# Redesigning a minibinder for a bacterial STAS/SEC14 domain-containing protein

The target is a bacterial STAS/SEC14 domain-containing protein.

Target sequence: MPITYRVDAGEALILTTATGTLSDDDILAHKRALLDDPSVVPGMAELSDVRGVTELAVTTDGIRMFTSFDRTNARPDGRLAIVASEDFTFGTARMYQMGGAEDNVGVFRTVEEARDWLGLPTTE

Starting binder sequence: MDEFEKYLKESKKSPVPYQVLGFMLIGLFLSGKLSVEEYKLYIKRLEEMIPDEDEESRKDIKKALKILKIVLKREENQ

The predicted pose of the binder on its target:
Amino acid sequence: MPITYRVDAGEALILTTATGTLSDDDILAHKRALLDDPSVVPGMAELSDVRGVTELAVTTDGIRMFTSFDRTNARPDGRLAIVASEDFTFGTARMYQMGGAEDNVGVFRTVEEARDWLGLPTTE
Amino acid sequence: MDEFEKYLKESKKSPVPYQVLGFMLIGLFLSGKLSVEEYKLYIKRLEEMIPDEDEESRKDIKKALKILKIVLKREENQ
Repeated sequence: MPITYRVDAGEALILTTATGTLSDDDILAHKRALLDDPSVVPGMAELSDVRGVTELAVTTDGIRMFTSFDRTNARPDGRLAIVASEDFTFGTARMYQMGGAEDNVGVFRTVEEARDWLGLPTTE
Repeated sequence: MDEFEKYLKESKKSPVPYQVLGFMLIGLFLSGKLSVEEYKLYIKRLEEMIPDEDEESRKDIKKALKILKIVLKREENQ
């Protein structure tokens, strides 16, 4: 699976990792799985590490679908931090941020920056 | 090979290579790795490619140009 996640109840955090080829359908399936997961509660933050993505099949139409999905399926006030070290994924994440709830999506190049923005402890 | 051609070559791995190039150029621009002059130049180069491309590539380029121009206008208005 190009996207996997776990729920860390101790930090009230969804930890998501994307690797390999990432497509519009992969992202929509992930969002749908989170909605169906009883351990994912309203307001829970997500840290999505996409540094392992090597090929991108995400489109501008897909980004519109992701932001429409978020609005329609109401994830109340949970922040999403995206960690993208490469420019193609960073740019894609920035387009997603601009198209949706800009204040609730953060785009970073490192996990430490993302955790800081989410208000979580960083590790050495 | 110049930097634009390098970025395009890397984006050709995608089924929508010009949109992925657009995302990459946006990432570079917003990170300060690409000047506004270079960014505008790359927009112009993409526009100039449209007549020589097939229908699927033209659609892809036009979608890339749309997002590139939105970002440019947003940054110029700050």

All structures and outcomes here are computed predictions, and none has been tested by experiment.

## Helix 2 and the flanking loops

Trial 1 combines Phe23Glu, Met24Val and Lys33Glu, which make the binder far inferior to the starting design in predicted binding. Originally, Phe23 in helix 2 rests against the target's Thr60, Ile63, Thr92 and Met95, and Met24 against its Phe88. Lys33, in the following loop, forms a salt bridge with target Asp87. The variant has no reliable placement. Burying a charge at 23 and setting an acid beside Asp87 could both be costly.

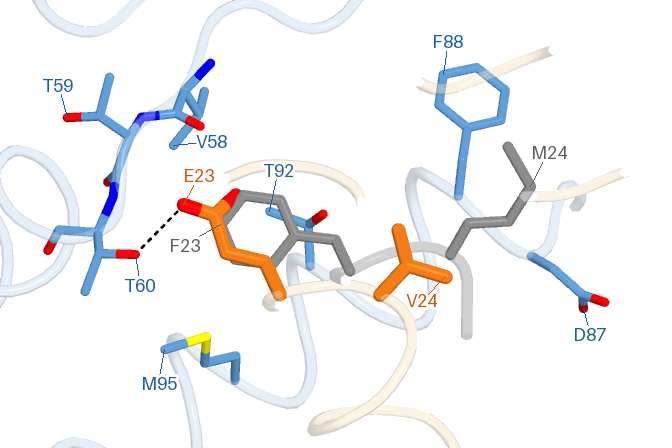
Phe23Glu and Met24Val, with old side chains in gray, new ones in orange and target residues, including Phe88, Thr92 and Met95, in blue. In every panel, a dashed line is a polar contact in that particular model; the text follows the consensus of the predictions, so the two can differ.

With Arg74Glu, in trial 2, the binder is predicted to rank below the starting design. Arg74, in helix 4, lies against the target's Met98 and pairs with its Glu102. The variant sits differently, with Glu74 only grazing target Thr60. Either the lost salt bridge or repulsion between the glutamates could be responsible.

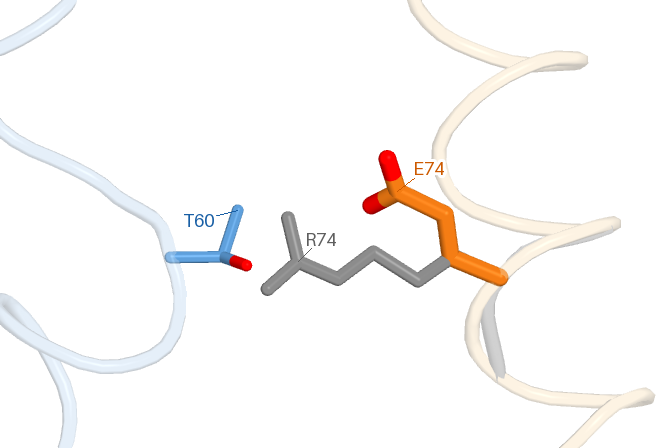
Arg74Glu near target Thr60, with the old binder laid onto the new pose.

In trial 3, Val16Thr and Lys33Tyr are expected to hinder binding severely. Both change loop residues: Val16 touches target Thr59, and Lys33 sits near the target's Asp87 and Arg109. No dependable pose emerges. Tyrosine cannot keep the salt bridge to Asp87, and threonine makes a nonpolar contact more polar, but their effects cannot be separated.

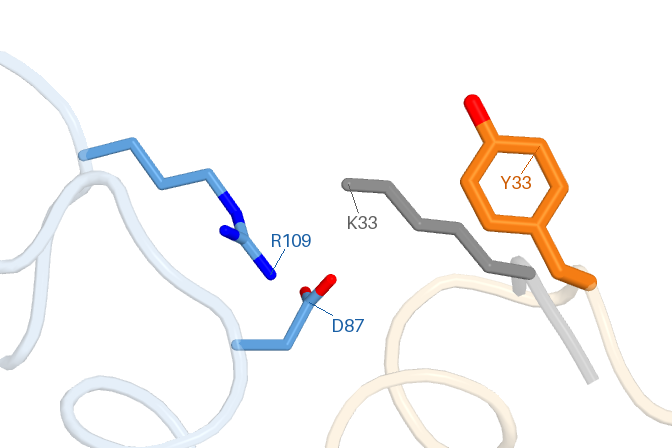
Lys33Tyr near target Asp87 and Arg109, with the variant laid onto the earlier pose.

## Helices 4 and 2 around target Met95

Trial 4 brings Lys63Tyr, Ile67Phe and Arg74Glu, leaving predicted binding much poorer than at the start. Lys63 normally pairs with target Asp61, while Ile67 meets the target's Thr60 and Met95. Helix 4 thus gives up its salt bridges to Asp61 and Glu102 while gaining bulk in between, which may be why the binder cannot be placed with confidence.

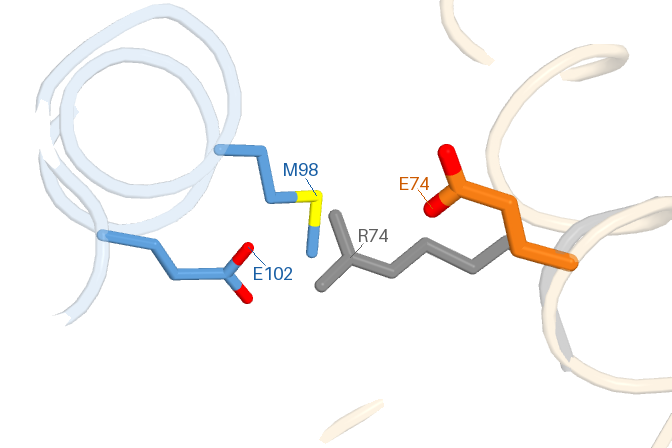
Arg74Glu near target Met98 and Glu102, with the variant laid onto the earlier pose.

With Ile67Ser alone, trial 5 ranks above the starting design in modelled binding and becomes the best design so far. Serine keeps the contact with target Met95 but gives up isoleucine's packing against Thr60, and the binder's Val71 now reaches target Met98. A smaller side chain plausibly lets the helix settle more comfortably, so losing a local contact need not be a loss overall.

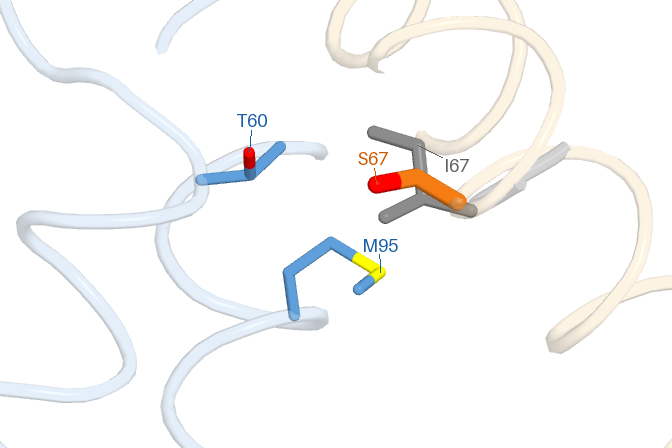
Ile67Ser beside target Thr60 and Met95.

In trial 6, Phe23Ser, Ile26Asn and Lys33Arg are predicted to weaken binding greatly. The binder's Phe23 and Ile26 both lean on target Met95, and the variant finds no convincing pose. Arginine preserves the charge at 33, so suspicion falls mainly on the polar replacements, which offer little to a methionine's greasy surface.

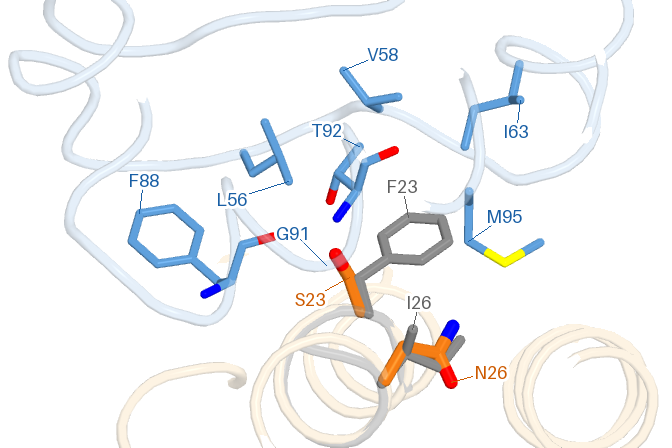
Phe23Ser and Ile26Asn near target Ile63, Thr92 and Met95, with the variant laid onto the earlier pose.

Trial 7 introduces Met24Arg, Lys66Glu and Ile70Phe, which make the binder superior to the best design so far in predicted binding. Arg24 lies against target Phe88, as methionine did. Positions 66 and 70 had no consistent contact in the preceding design. Now Glu66 forms a salt bridge with target Arg64, despite nearby Asp61, and Phe70 covers the target's Met95 and Met98, whose flexible side chains suit an aromatic ring. The binder's Lys63 also gains a backbone hydrogen bond to target Thr60. No single mutation can take the credit, and all three are carried forward.

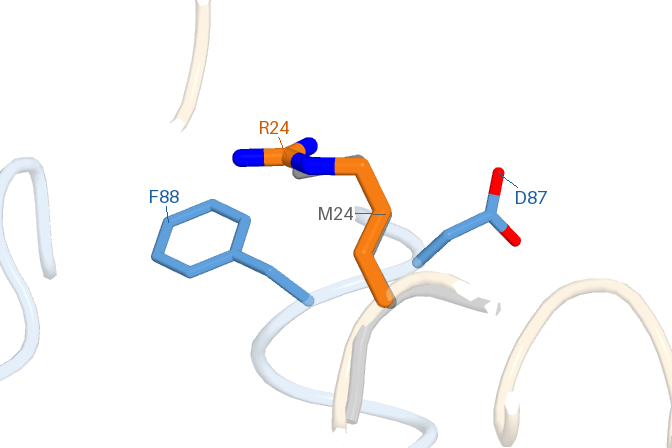
Met24Arg beside target Asp87 and Phe88.

## Helix 2 against target Thr60, Phe88 and Thr92

With Gln19Glu, Arg24Phe and Arg74Glu, trial 8 is predicted to rank far below the best design so far. Glu19 retains glutamine's contacts with the target's Thr59 and Thr60 and adds a hydrogen bond to Thr60, while Phe24 touches target Asp87 as well as Phe88. However, Glu74 loses the salt bridge to target Glu102 and the hydrogen bond to Met98's backbone, and the binder's Val20 leaves Phe88. These losses may outweigh the gains.

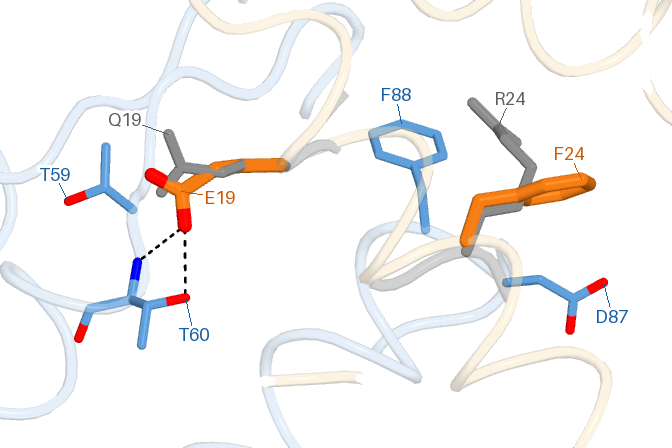
Gln19Glu and Arg24Phe with target Thr59, Thr60, Asp87 and Phe88.

In trial 9, Phe23Tyr and Leu28Phe are expected to hinder binding. Tyr23 keeps much of the ring's packing and hydrogen-bonds to the backbone of the target's Val58 and Thr60. Phe28 touches target Asp87, as leucine did. Elsewhere, the binder's Lys63 loses its backbone hydrogen bond to Thr60 and its packing against target Asp61. Accommodating the larger side chains may disturb helix 4.

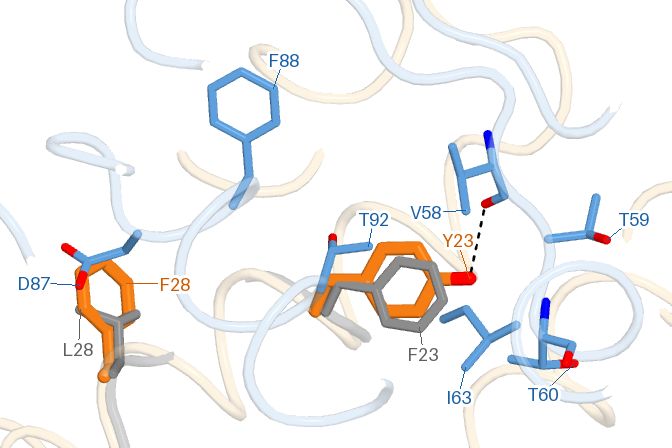
Phe23Tyr and Leu28Phe with target residues including Val58, Thr60 and Asp87.

Trial 10 tests Phe23Leu alone, and predicted binding is far inferior to that of the best design so far. Leucine still meets the target's Thr92 and Met95 but no longer its Thr59 and Ile63. The binder's Pro15, Val20 and Lys63 lose contacts too. Being hydrophobic is apparently not enough here: the site seems to need the reach of phenylalanine's flat ring.

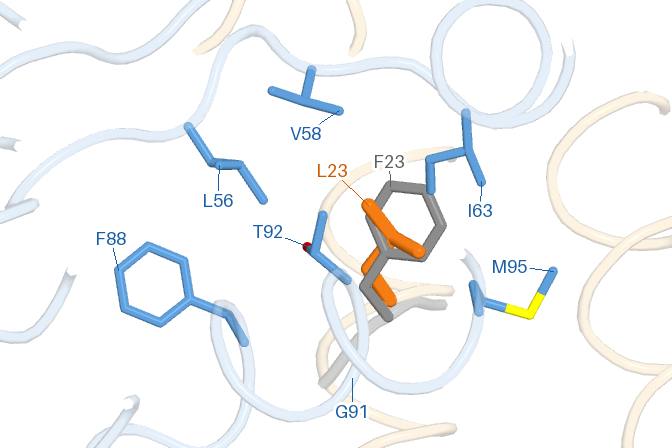
Phe23Leu among target residues including Ile63, Thr92 and Met95.

With Phe23Leu and Phe70Val, in trial 11, the binder falls far below the best design so far in the predictions. Both original rings contact target Met95, from different helices, and with smaller side chains at both positions no trustworthy pose remains. Since Phe23Leu is already damaging alone, the cost of Phe70Val is uncertain.

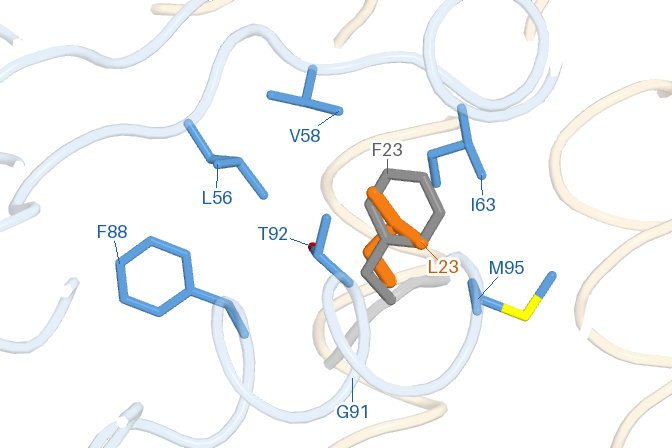
Phe23Leu with target residues including Leu56, Phe88 and Met95.

In trial 12, Arg24Trp, Glu66Asn and Arg74Lys are predicted to impair binding sharply. Lys74 reproduces arginine's contacts with the target's Met98 and Glu102, but Asn66 loses the salt bridge to its Arg64. Trp24 spreads over the target's Asp87 and Phe88, while the binder's Val20 loses Phe88. The contacts point toward positions 24 and 66 without deciding between them.

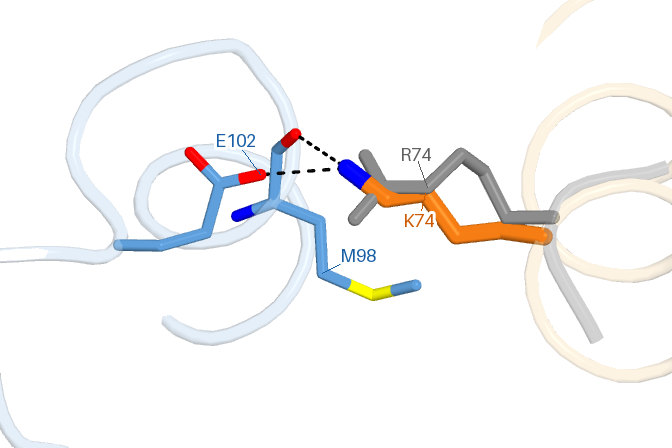
Arg74Lys beside target Met98 and Glu102.

Trial 13 pairs Arg24Tyr with Lys33His, making modelled binding much weaker than in the best design so far. His33 makes no lasting contact, so the salt bridge to target Asp87 disappears. Tyr24 touches the target's Asp87 and Phe88, and the binder's Val20 again parts from Phe88. Every aromatic tried at 24 shows this pattern, suggesting that a ring there pushes neighboring packing apart, although none is tested alone.

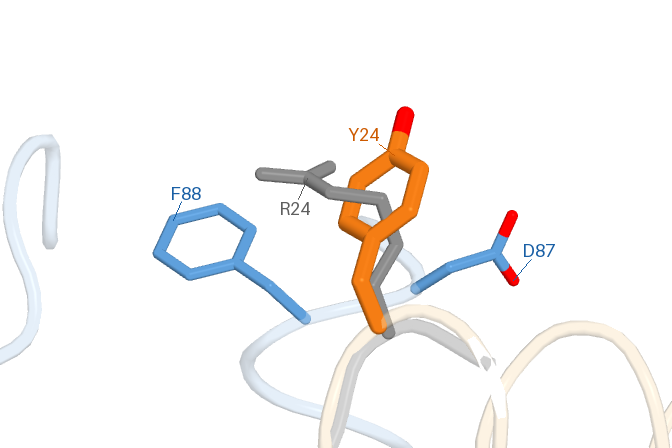
Arg24Tyr beside target Asp87 and Phe88.

With Arg24Lys and Arg74Ala, trial 14 is predicted to rank alongside the best design so far, and neither mutation is kept. Lys24 maintains the contact with target Phe88. Ala74 only brushes target Met98 and cannot pair with Glu102, while the binder's Phe70 gains target Gly99. The salt bridge at 74 therefore looks dispensable here, which makes repulsion the likelier explanation for trial 2.

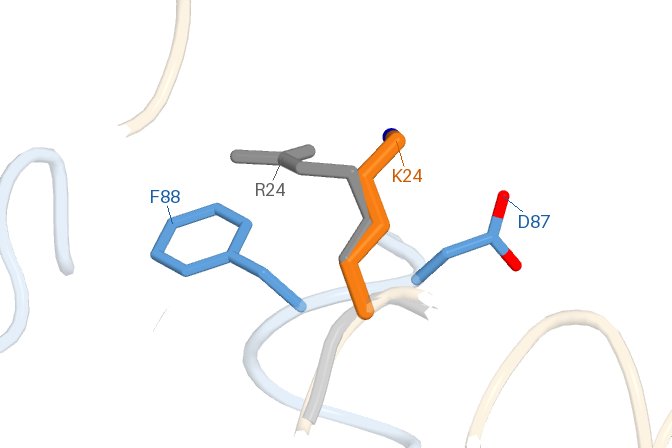
Arg24Lys beside target Asp87 and Phe88.

## Along the target surface from Gly91 to Glu102

In trial 15, Gly27Phe is expected to hinder binding severely. The binder's Gly27 lies just within reach of the target's Asp87, Phe90, Gly91 and Arg109. Such light contact can look like a cavity waiting to be filled, yet the variant has no reliable pose. More probably, helix 2 passes so close to the target that a large side chain has no room.

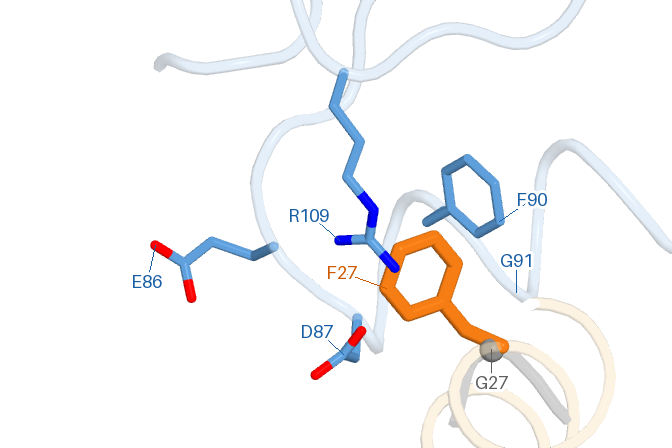
Gly27Phe near target Asp87, Phe90, Gly91 and Arg109, with the variant laid onto the earlier pose.

Trial 16 combines Val71Ala and Arg74Tyr, making the binder superior to the best design so far in predicted binding. Tyr74 rests on target Met98 and replaces the salt bridge to Glu102 with a hydrogen bond. Ala71 largely withdraws from Met98, while the binder's Leu30 gains contact with it. Tyrosine suits this mixed surface, offering a ring to the methionine and a hydroxyl to the acid, and alanine may make room for it. Both mutations are carried forward, their separate contributions unknown.

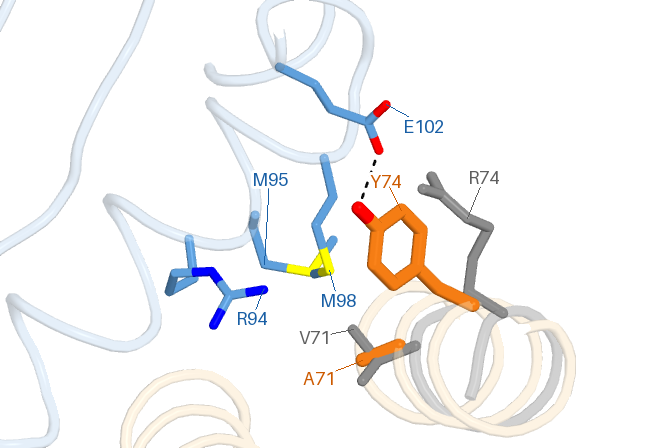
Arg74Tyr and Val71Ala with target Arg94, Met95, Met98 and Glu102.

With Glu66Gln, Phe70Arg and Tyr74Arg, trial 17 is predicted to rank far below the best design so far. Gln66 cannot form the salt bridge to target Arg64, and Arg70 keeps target Met95 but loses Met98. Arg74 pairs with target Glu102 again but also approaches the like charge of its Arg94. Reduced packing and poorer charge matching probably both contribute.

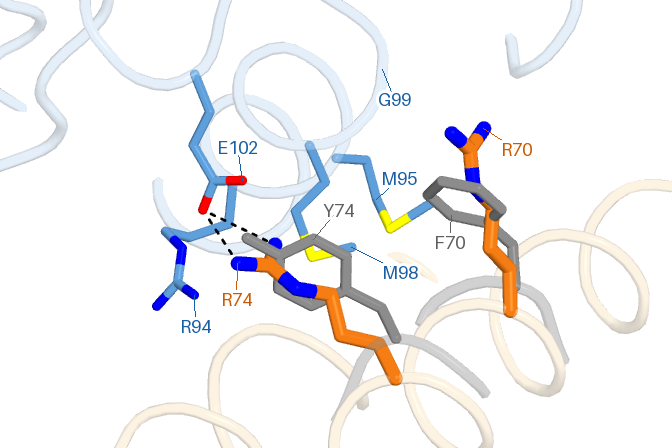
Phe70Arg and Tyr74Arg with target residues including Arg94, Met98 and Glu102.

In trial 18, Ser14Tyr, Gly27Ile and Tyr74Arg are predicted to weaken binding greatly. The binder's Ser14 ordinarily hydrogen-bonds to the backbone of target Leu56, and Tyr74 meets the target's Met98 and Glu102. The variant's placement is too uncertain for its contacts to explain the result, though crowding at 27 would agree with trial 15.

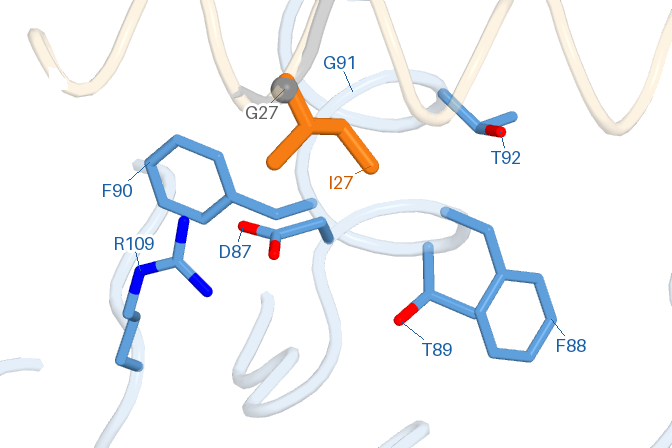
Gly27Ile near target Asp87, Phe90 and Gly91, with the variant laid onto the earlier pose.

## The whole interface

The overall best design comes from trial 16 and carries Met24Arg, Lys66Glu, Ile67Ser, Ile70Phe, Val71Ala and Arg74Tyr. It is predicted to bind far better than the starting design, and its interface is modelled with confidence.

Final binder sequence: MDEFEKYLKESKKSPVPYQVLGFRLIGLFLSGKLSVEEYKLYIKRLEEMIPDEDEESRKDIKKALESLKFALKYEENQ

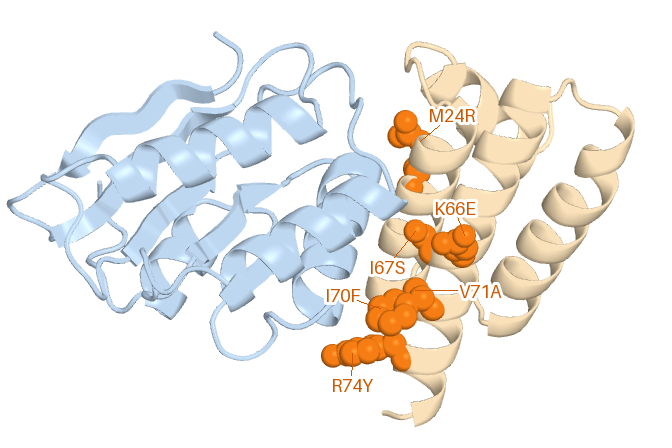
The final complex, with the target in pale blue, the binder in pale orange and side chains that differ from the start as orange spheres.

The predictions favor a binder that surrounds the target's Met95 and Met98 with well-fitted nonpolar side chains: Phe23, Ile26 and Leu30 from helix 2, and Phe70 and the ring of Tyr74 from helix 4. Single mutations give the clearest guidance, favoring phenylalanine over leucine at 23, glycine over a bulky ring at 27, and serine over isoleucine at 67. In the final design, that serine also hydrogen-bonds to target Thr60.

Around this core, the evidence comes mostly from combined mutations and is less certain. The predictions favor Lys33 facing target Asp87, Lys63 facing target Asp61, and Glu66 facing target Arg64. They also favor a long, flexible arginine or lysine at 24, which leaves the binder's Val20 against target Phe88. They argue against small or charged residues at 23, aromatics at 24, bulk at 27, and a negative charge at 74 beside target Glu102.